# Nanobody recognition of a fungal HPt domain

A surface that mixes oily and polar groups asks two things of a binder. The nonpolar side chains need to be covered, and any polar group cut off from water in the process needs a new hydrogen-bond partner. The site considered here, on a fungal HPt domain-containing protein, was of this kind: it lay almost entirely on helices, with leucine, methionine, phenylalanine and isoleucine set among serines, amides and acids.

Target sequence: MTTFDQLLDMDDEDDHGFSFSIVSNYFEQAEATFKEMDTALNKGDLSELSRLGHFLKGSSAAIGLSKVKKTCERIQNIGNRQDGEERLTEAEALKRIESLLEQVKEEYAEAEAHLKSIYEEAR

Starting nanobody (VHH): EVQLVESGGGLVQPGGSLRLSCAASGFTEGPILESWVRQAPGKGLEWVSYISVYNGSTNYADSVKGRFTISRDNSKNTLYLQMNSLRAEDTASYYCARVFLDDTIHFVWGQGTLVTVSS

A model of the two together, with the target as the first chain:
């Protein structure tokens, strides 16, 4: 069962405009969240990075973007200075989040291109 | 408690007009979409129209394009559906629905208002 297939099922037959409106709003939310994460990273604000990671993890899960969700979950946990069983210093956490933010932006770009191609083909 | 309350339904002759309203109260977070959905007797749900909260773009089912207009009054927190040139096939219960995107995609529905188009 894919979450994305469930989203497509909300549309009327042969019209994917409704699900695309949901996905388009997600794209706007995600891009705004990345800018906020950049700002929080520059300030060294781990608490804010954790909050933003949690938010984007949730919305990415709702759309069915598992890679983005998983990387956001790591950002959330590392913002609380936890990576698995490892307790991190503030500096270690910020350095790992810097890497993960670059990774999640790449994962997002791939997902965005894929989702847009699905809607172009289904037209 | 959150609440969506529709009004404005009734009996109207073919070619007539009605304006539906949906008043929202009790919401602490904003939706991503506001919409109208209808259900004709014995039929499934059909998305009629929706409006994006972020950019105001609107969409309509092909069956209502050019006849129905969705709009919103932010000061009254109220969604509208102007229905013109009504046809017998527009007879249905009309529901407003708000769509939210958080850790799930979920909906809040009103109770519905009945529109009957008949001679």
């Amino acid at each position: 069962m894919t979450t994305f297939d469930q989203l497509l099922d909300m549309d009327d037959e042969d019209d994917h405009g409704f699900s695309f409106s949901i996905v388009s709003n997600y794209f706007e939310q995600a891009e705004a969240t990345f800018k906020e994460m950049d700002t929080a990273l520059n300030k060294g604000d781990l608490s804010e990075l954790s909050r933003l990671g949690h938010f984007l993890k949730g919305s990415s899960a709702a759309i069915g973007l598992s890679k983005v969700k998983k990387t956001c979950e790591r950002i959330q946990n590392i913002g609380n200075r936890q990576d698995g069983e490892e307790r991190l210093t503030e500096a270690e956490a910020l350095k790992r989040i810097e890497s993960l933010l670059e990774q999640v932006k790449e994962e997002y770009a791939e997902a965005e291109a894929h989702l847009k191609s699905i809607y172009e083909e289904a037209r | 408690e959150v609440q969506l309350v529709e009004s404005g339904g009734g009996l109207v002759q073919p070619g007539g007009s009605l304006r539906l309203s949906c008043a929202a109260s009790g919401f602490t977070e904003g939706p991503i979409l506001e919409s109208w959905v209808r259900q004709a007797p014995g039929k499934g749900l059909e998305w009629v129209s929706y409006i994006s909260v972020y950019n105001g773009s609107t969409n309509y089912a092909d069956s209502v394009k050019g006849r129905f207009t969705i709009s919103r009054d932010n000061s009254k927190n109220t969604l509208y559906l102007q229905m013109n040139s009504l046809r017998a096939e527009d007879t249905a219960s009309y529901y407003c629905a708000r769509v939210f995107l958080d850790d799930t995609i979920h909906f809040v529905w009103g109770q519905g208002t009945l529109v009957t188009v008949s001679s």

Nothing was measured in the lab: the structures were computed, and each effect was judged by how a prediction rated the interface. Numbering runs sequentially along each chain and follows no antibody scheme. All substitutions were in the nanobody, and each variant was compared with the working design, the best one found up to that point.

## CDR3 and CDR2 at target Ser59 and Ser21

Leu101Pro, in CDR3, made the modelled interaction much weaker. In the starting design, the leucine lay against target Tyr26, Ser59 and Ile63, whereas the proline variant could not be placed on the target with confidence. Proline has a shorter reach, lacks a backbone NH and restricts the chain. It may therefore have both removed nonpolar contact and distorted the loop, whose next residue, Asp102, made a main-chain hydrogen bond with target Ser59. Leu101 was kept.

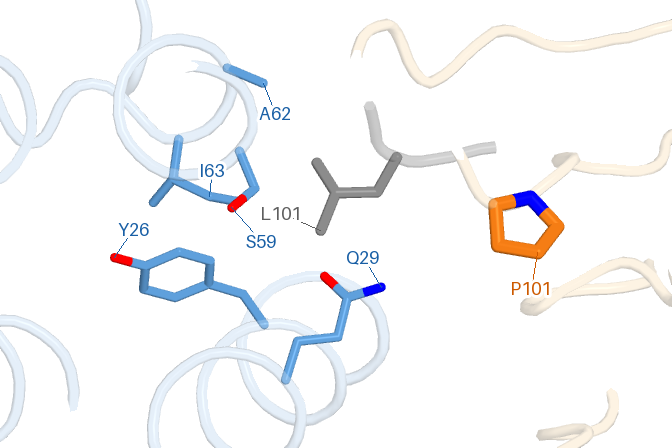
Leu101Pro laid onto the earlier design's pose near target Tyr26, Ser59 and Ile63, with the old side chain in gray, the new one in orange and target residues in blue. In every panel, a dashed line is a polar contact in that particular model; the text follows the consensus of the predictions, so the two can differ.

With Tyr50Lys, in CDR2, the modelled interaction also weakened sharply. The tyrosine had rested on target Gly17, Phe18 and Ser21 and hydrogen-bonded to the backbone of Gly17 and Phe18. No reliable binding arrangement emerged with lysine. A flexible, positively charged side chain was probably a poor match for these uncharged neighbors, since charges are costly to remove from water. The starting design remained the working design.

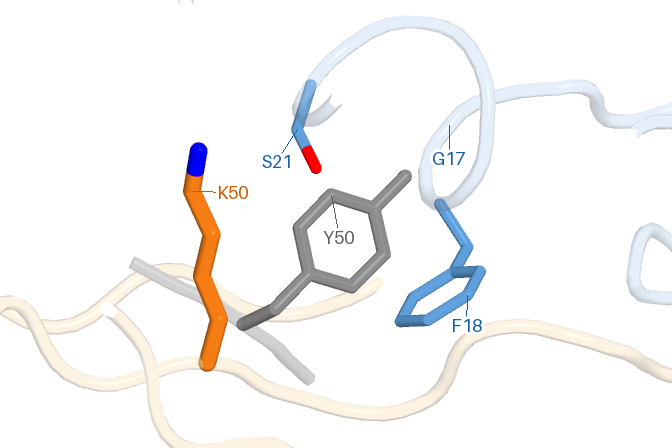
Tyr50Lys beside target Gly17, Phe18 and Ser21.

Pro31Leu/Tyr50Asn strengthened the modelled interaction. Position 31, in CDR1, had no consistent contact with the target as either proline or leucine. At position 50, asparagine replaced the tyrosine's contacts with a hydrogen bond to target Ser21, to which nanobody Asn59 now bonded as well. Framework Trp47 gained contact with target Gly17, while nanobody Leu33 and Val99 left target Phe18 and Leu33 reached target Asn25.

A small, neutral amide suits a serine hydroxyl, which offers one explanation for the gain. Removing a proline could also have changed the shape of CDR1, however, so neither substitution could be credited alone. Both entered the working design.

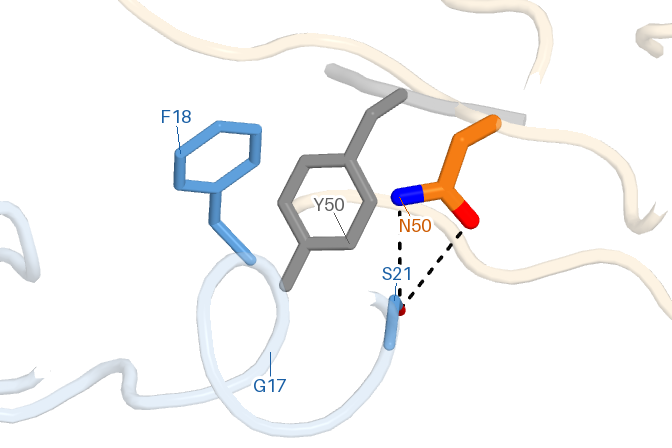
Tyr50Asn beside target Gly17, Phe18 and Ser21.

Asp103Gly left the modelled interaction essentially unchanged. This CDR3 aspartate had made backbone-to-backbone hydrogen bonds with target Gly58 and Ala62, and glycine preserved the Gly58 bond. Because main-chain atoms formed these contacts, the acidic side chain seemed to contribute little. The working design retained Asp103.

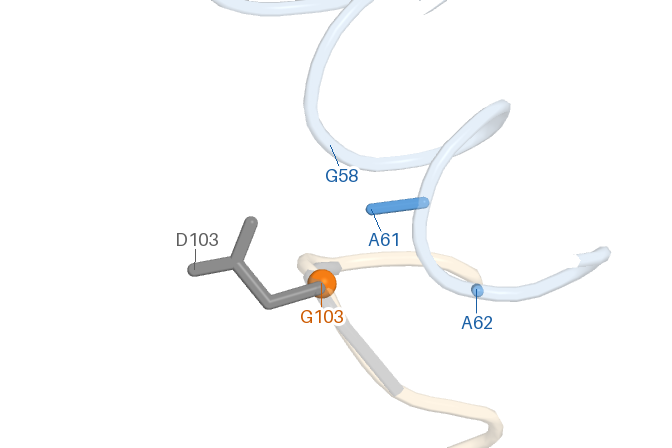
Asp103Gly near target Gly58, Ala61 and Ala62.

## The nonpolar patch around target Phe18 and Ile22

A large loss of modelled interaction strength followed Leu31Thr/Val99Glu. Leu31 had made no stable target contact, while Val99, in CDR3, had sat against target Ile22. The variant had no dependable position on the target. Placing a carboxylate beside an isoleucine, which can neither balance its charge nor hydrogen-bond to it, was the likelier cause, although an effect of Thr31 on CDR1 could not be excluded. Neither substitution was retained.

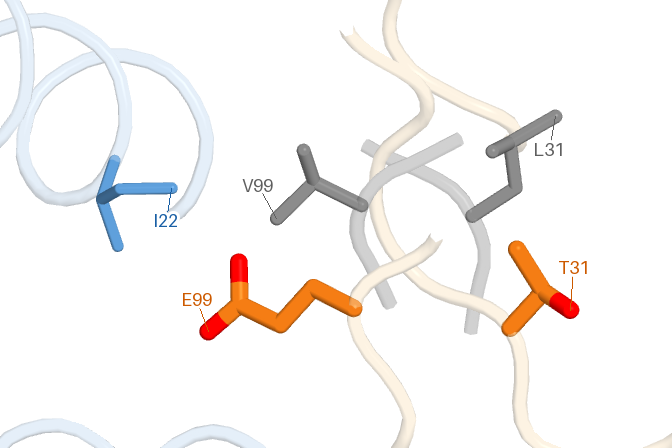
Leu31Thr/Val99Glu, shown with target Ile22.

Leu33Phe, in CDR1, gave a weaker modelled interaction. Leucine had touched target Ser21, Ile22 and Asn25. Phenylalanine still met Ser21 and Ile22 but exchanged Asn25 for Phe18, and nanobody Val99 lost its contact with Ile22. The ring was chemically compatible with the patch, so the difficulty was probably its shape: a broad, rigid side chain may have disturbed the packing of its neighbors. Leucine stayed.

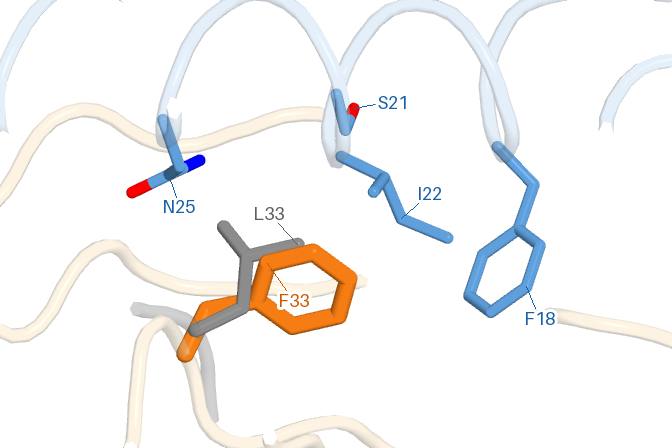
Leu33Phe among target Phe18, Ser21, Ile22 and Asn25.

The modelled interaction became far weaker with Asn55Trp/Phe107Asp. Asn55, in CDR2, had only grazed target Glu28, whereas Phe107, in CDR3, had covered target Met10 and Phe18. With both replaced, the prediction did not settle on a credible complex. Exchanging an aromatic ring for a short acid would be expected to cost much of that nonpolar packing, but the bulky tryptophan may also have interfered. The pair was discarded without its effects being separated.

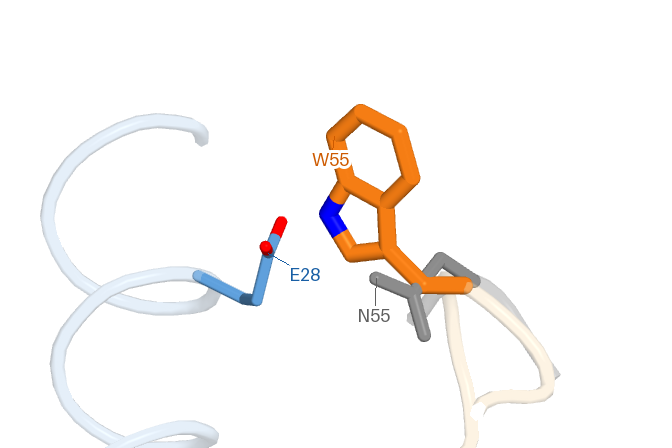
Asn55Trp laid onto the earlier design's pose near target Glu28.

Ile32Val/Leu33Thr, which shortened adjacent CDR1 side chains, weakened the modelled interaction. Ile32 had lain against target Ile22 and Asn25, but valine only brushed Asn25 and Gln29. Threonine at position 33 held none of the leucine's contacts steadily. The bond from nanobody Asn59 to target Ser21 also disappeared, as did the contact between nanobody Ile105 and target Ile22. Together, the smaller residues apparently left this helix poorly covered, and the working design kept Ile32 and Leu33.

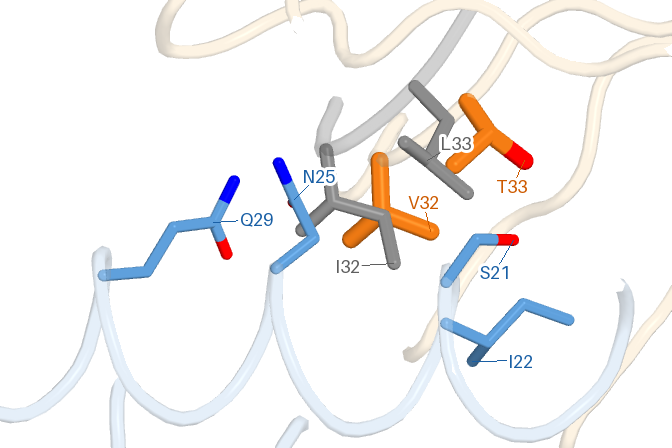
Ile32Val/Leu33Thr facing target Ser21, Ile22, Asn25 and Gln29.

Val99Trp/Asp102Thr likewise produced a weaker modelled interaction. Tryptophan leaned on target Phe18 in place of the valine's partner, Ile22. Thr102 formed a main-chain hydrogen bond with target Ser59, where the working design's aspartate had only skimmed target Gly58 and Ala62.

Other contacts shifted too. Nanobody Tyr54 reached target Ala32, Asp103 settled against target Gly58, and the Leu101 backbone bonded to target Gln29. Meanwhile, Trp47 left target Gly17, Asn59 lost its bond to target Ser21, and Leu101 left target Ala62. This looked like an interface rearranging around a large indole, though the threonine's share was unknown. The variant was set aside.

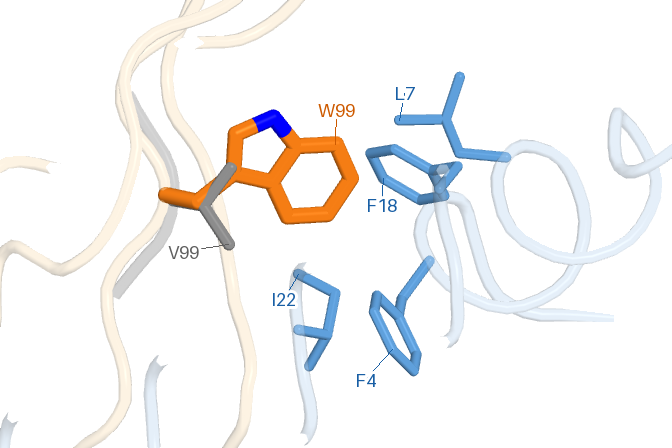
Val99Trp near target Phe4, Leu7, Phe18 and Ile22.

Val99Ala on its own also made the modelled interaction weaker. Alanine hardly reached target Ile22, which valine had packed against. Further along CDR3, Asp103 lost its main-chain bonds with target Gly58 and Ala62, while Asp102 gained one with target Ser59. Valine, which was retained, thus appeared to fill space and help position the loop. A preference for a medium-sized nonpolar residue would fit the glutamate and tryptophan variants too, although only alanine was tested alone.

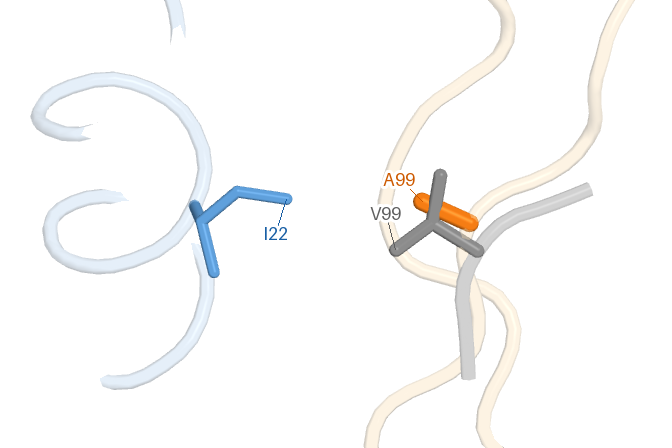
Val99Ala opposite target Ile22.

## CDR2 along target Asn25

Ser52Asn/Leu101Pro greatly weakened the modelled interaction. Ser52, in CDR2, had hydrogen-bonded to target Asn25, and Leu101 had nestled among target Tyr26, Ser59, Ala62 and Ile63. The variant's placement was too uncertain for new contacts to be assigned. Leu101Pro had already caused a large loss by itself in the starting design and could account for this one, so little was learned about asparagine at position 52. The working design was unchanged.

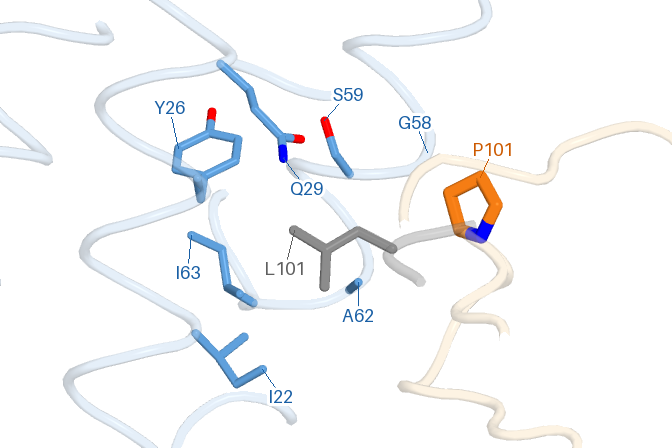
Leu101Pro near target Ile22, Tyr26, Ser59, Ala62 and Ile63.

With Ser52Gly, the modelled interaction grew stronger. The serine's hydrogen bond to target Asn25 was gone, and glycine made only glancing contact there, but the backbones of nanobody Val53 and Tyr54 now bonded to Asn25. Nanobody Leu33 moved from Asn25 back to target Phe18, while Val99 and Ile105 lost contact with target Ile22.

Having no side chain, glycine takes up little room and allows backbone angles that other residues disfavor. It probably let CDR2 lie closer to the helix and present its main chain to Asn25, which would explain how removing a hydrogen bond could help. Gly52 joined the working design.

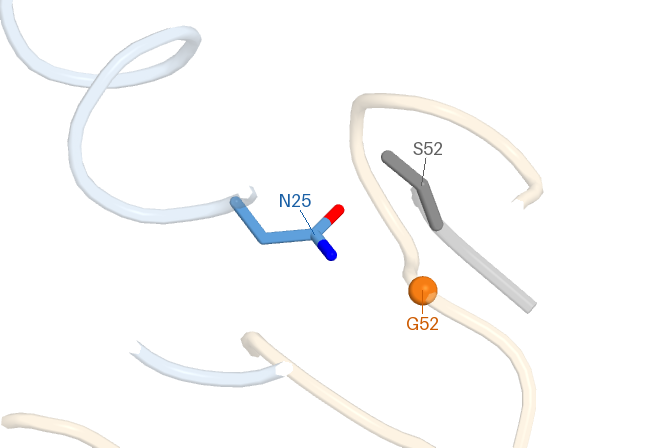
Ser52Gly next to target Asn25.

Asn55Ser/Asn59Arg made the modelled interaction weaker. In the new working design, nanobody Asn55 hydrogen-bonded to target Ser24 and Asn25, with its backbone also engaging Asn25. The shorter serine preserved the Asn25 bonds and touched target Glu28, but lost Ser24. Arginine at position 59 still lay against target Gly17, without the asparagine's bond to that residue's backbone. Nanobody Ile32 and Leu33 also withdrew from target Ile22, and Tyr54 no longer packed against Asn25. Each substitution had given up a polar contact, so either could have contributed, and both asparagines were kept.

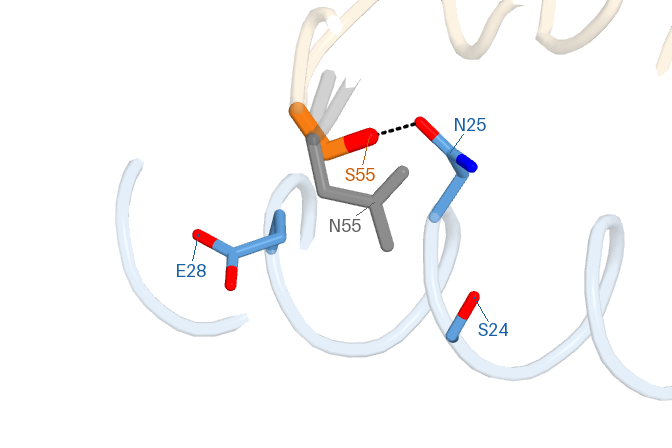
Asn55Ser near target Ser24, Asn25 and Glu28.

Under Gly52Phe, the modelled interaction fell off steeply. Glycine had sat just within reach of target Asn25, and the phenylalanine variant yielded no trustworthy complex. A large ring most likely held CDR2 away from the helix. Glycine doing better than serine, and phenylalanine far worse than glycine, suggested that there was very little room here. Gly52 remained.

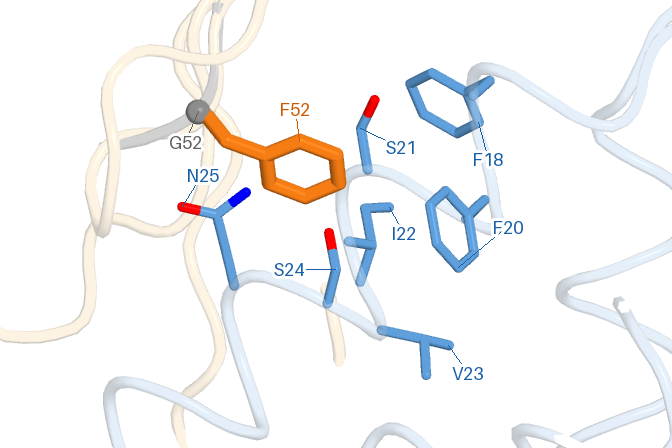
Gly52Phe laid onto the earlier design's pose beside target Phe18 and Phe20 through Asn25.

Tyr54Arg resulted in a much weaker modelled interaction. The tyrosine had spread over target Asn25, Glu28 and Gln29, hydrogen-bonding to Gln29 and, through its backbone, to Asn25. Arginine touched target Glu28, Gln29 and Ala32 but made neither bond, and no salt bridge to Glu28 appeared. The backbone bonds from nanobody Val53 and Asn55 to Asn25 were lost too, along with the bond from Asn55 to target Ser24. Renewed contact of nanobody Val99 and Ile105 with target Ile22 did not compensate. The tyrosine ring seemed to brace the loop in a way that a flexible arginine could not, and it was retained.

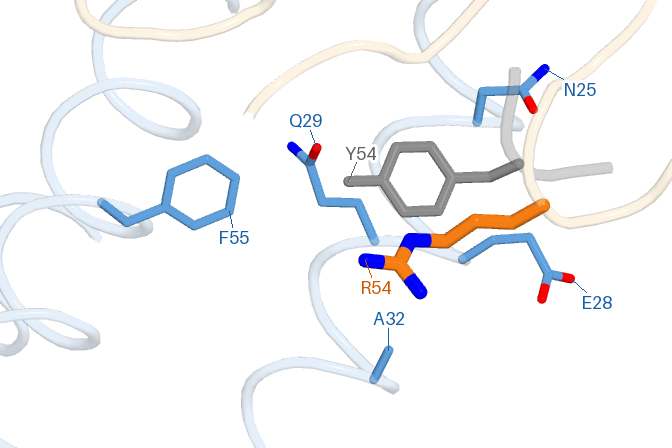
Tyr54Arg near target Asn25, Glu28, Gln29, Ala32 and Phe55.

## The interface as a whole

The best design overall carried Pro31Leu/Tyr50Asn/Ser52Gly. Its modelled interaction was much stronger than that of the starting nanobody, although confidence in the predicted interface was only moderate.

Final nanobody: EVQLVESGGGLVQPGGSLRLSCAASGFTEGLILESWVRQAPGKGLEWVSNIGVYNGSTNYADSVKGRFTISRDNSKNTLYLQMNSLRAEDTASYYCARVFLDDTIHFVWGQGTLVTVSS

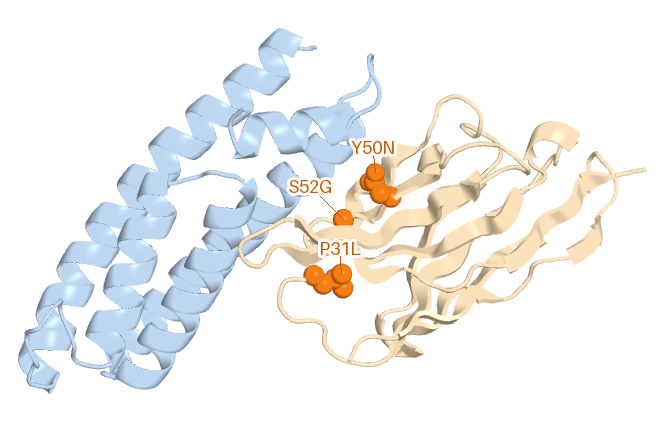
The whole final complex, with the target in pale blue, the nanobody in pale orange and the side chains that differ from the start as orange spheres.

The predictions favored uncharged, nonpolar side chains of well-matched size over the target's hydrophobic surface. Nanobody Leu101 covered target Ile22, Tyr26, Ser59, Ala62 and Ile63, while Ile105 and Phe107 together covered target Leu7, Met10, Phe18 and Ala62. In CDR1, Ile32 and Leu33 lay along the helix bearing target Ile22. Valine was preferred at position 99, even though it had no steady target contact in the final model. Ile105 was never varied, and Ile32 and Phe107 changed only in pairs, so their individual roles were less certain.

Along the polar stretch from target Ser21 to Gln29, the predictions favored neutral hydrogen-bonding groups and a close-lying CDR2 backbone. That meant glycine at nanobody position 52 and tyrosine at 54, with support from paired substitutions for asparagines at 50, 55 and 59, facing target Ser21, Ser24/Asn25 and Gly17, respectively. Position 103 tolerated the loss of its side chain.

The clearest things to avoid, as modelled, were proline at 101, lysine at 50, arginine at 54, phenylalanine at 33 or 52, and alanine at 99. Acids at 99 or 107, tryptophan at 99 and shortening 32 and 33 together were also disfavored, on evidence from double substitutions alone.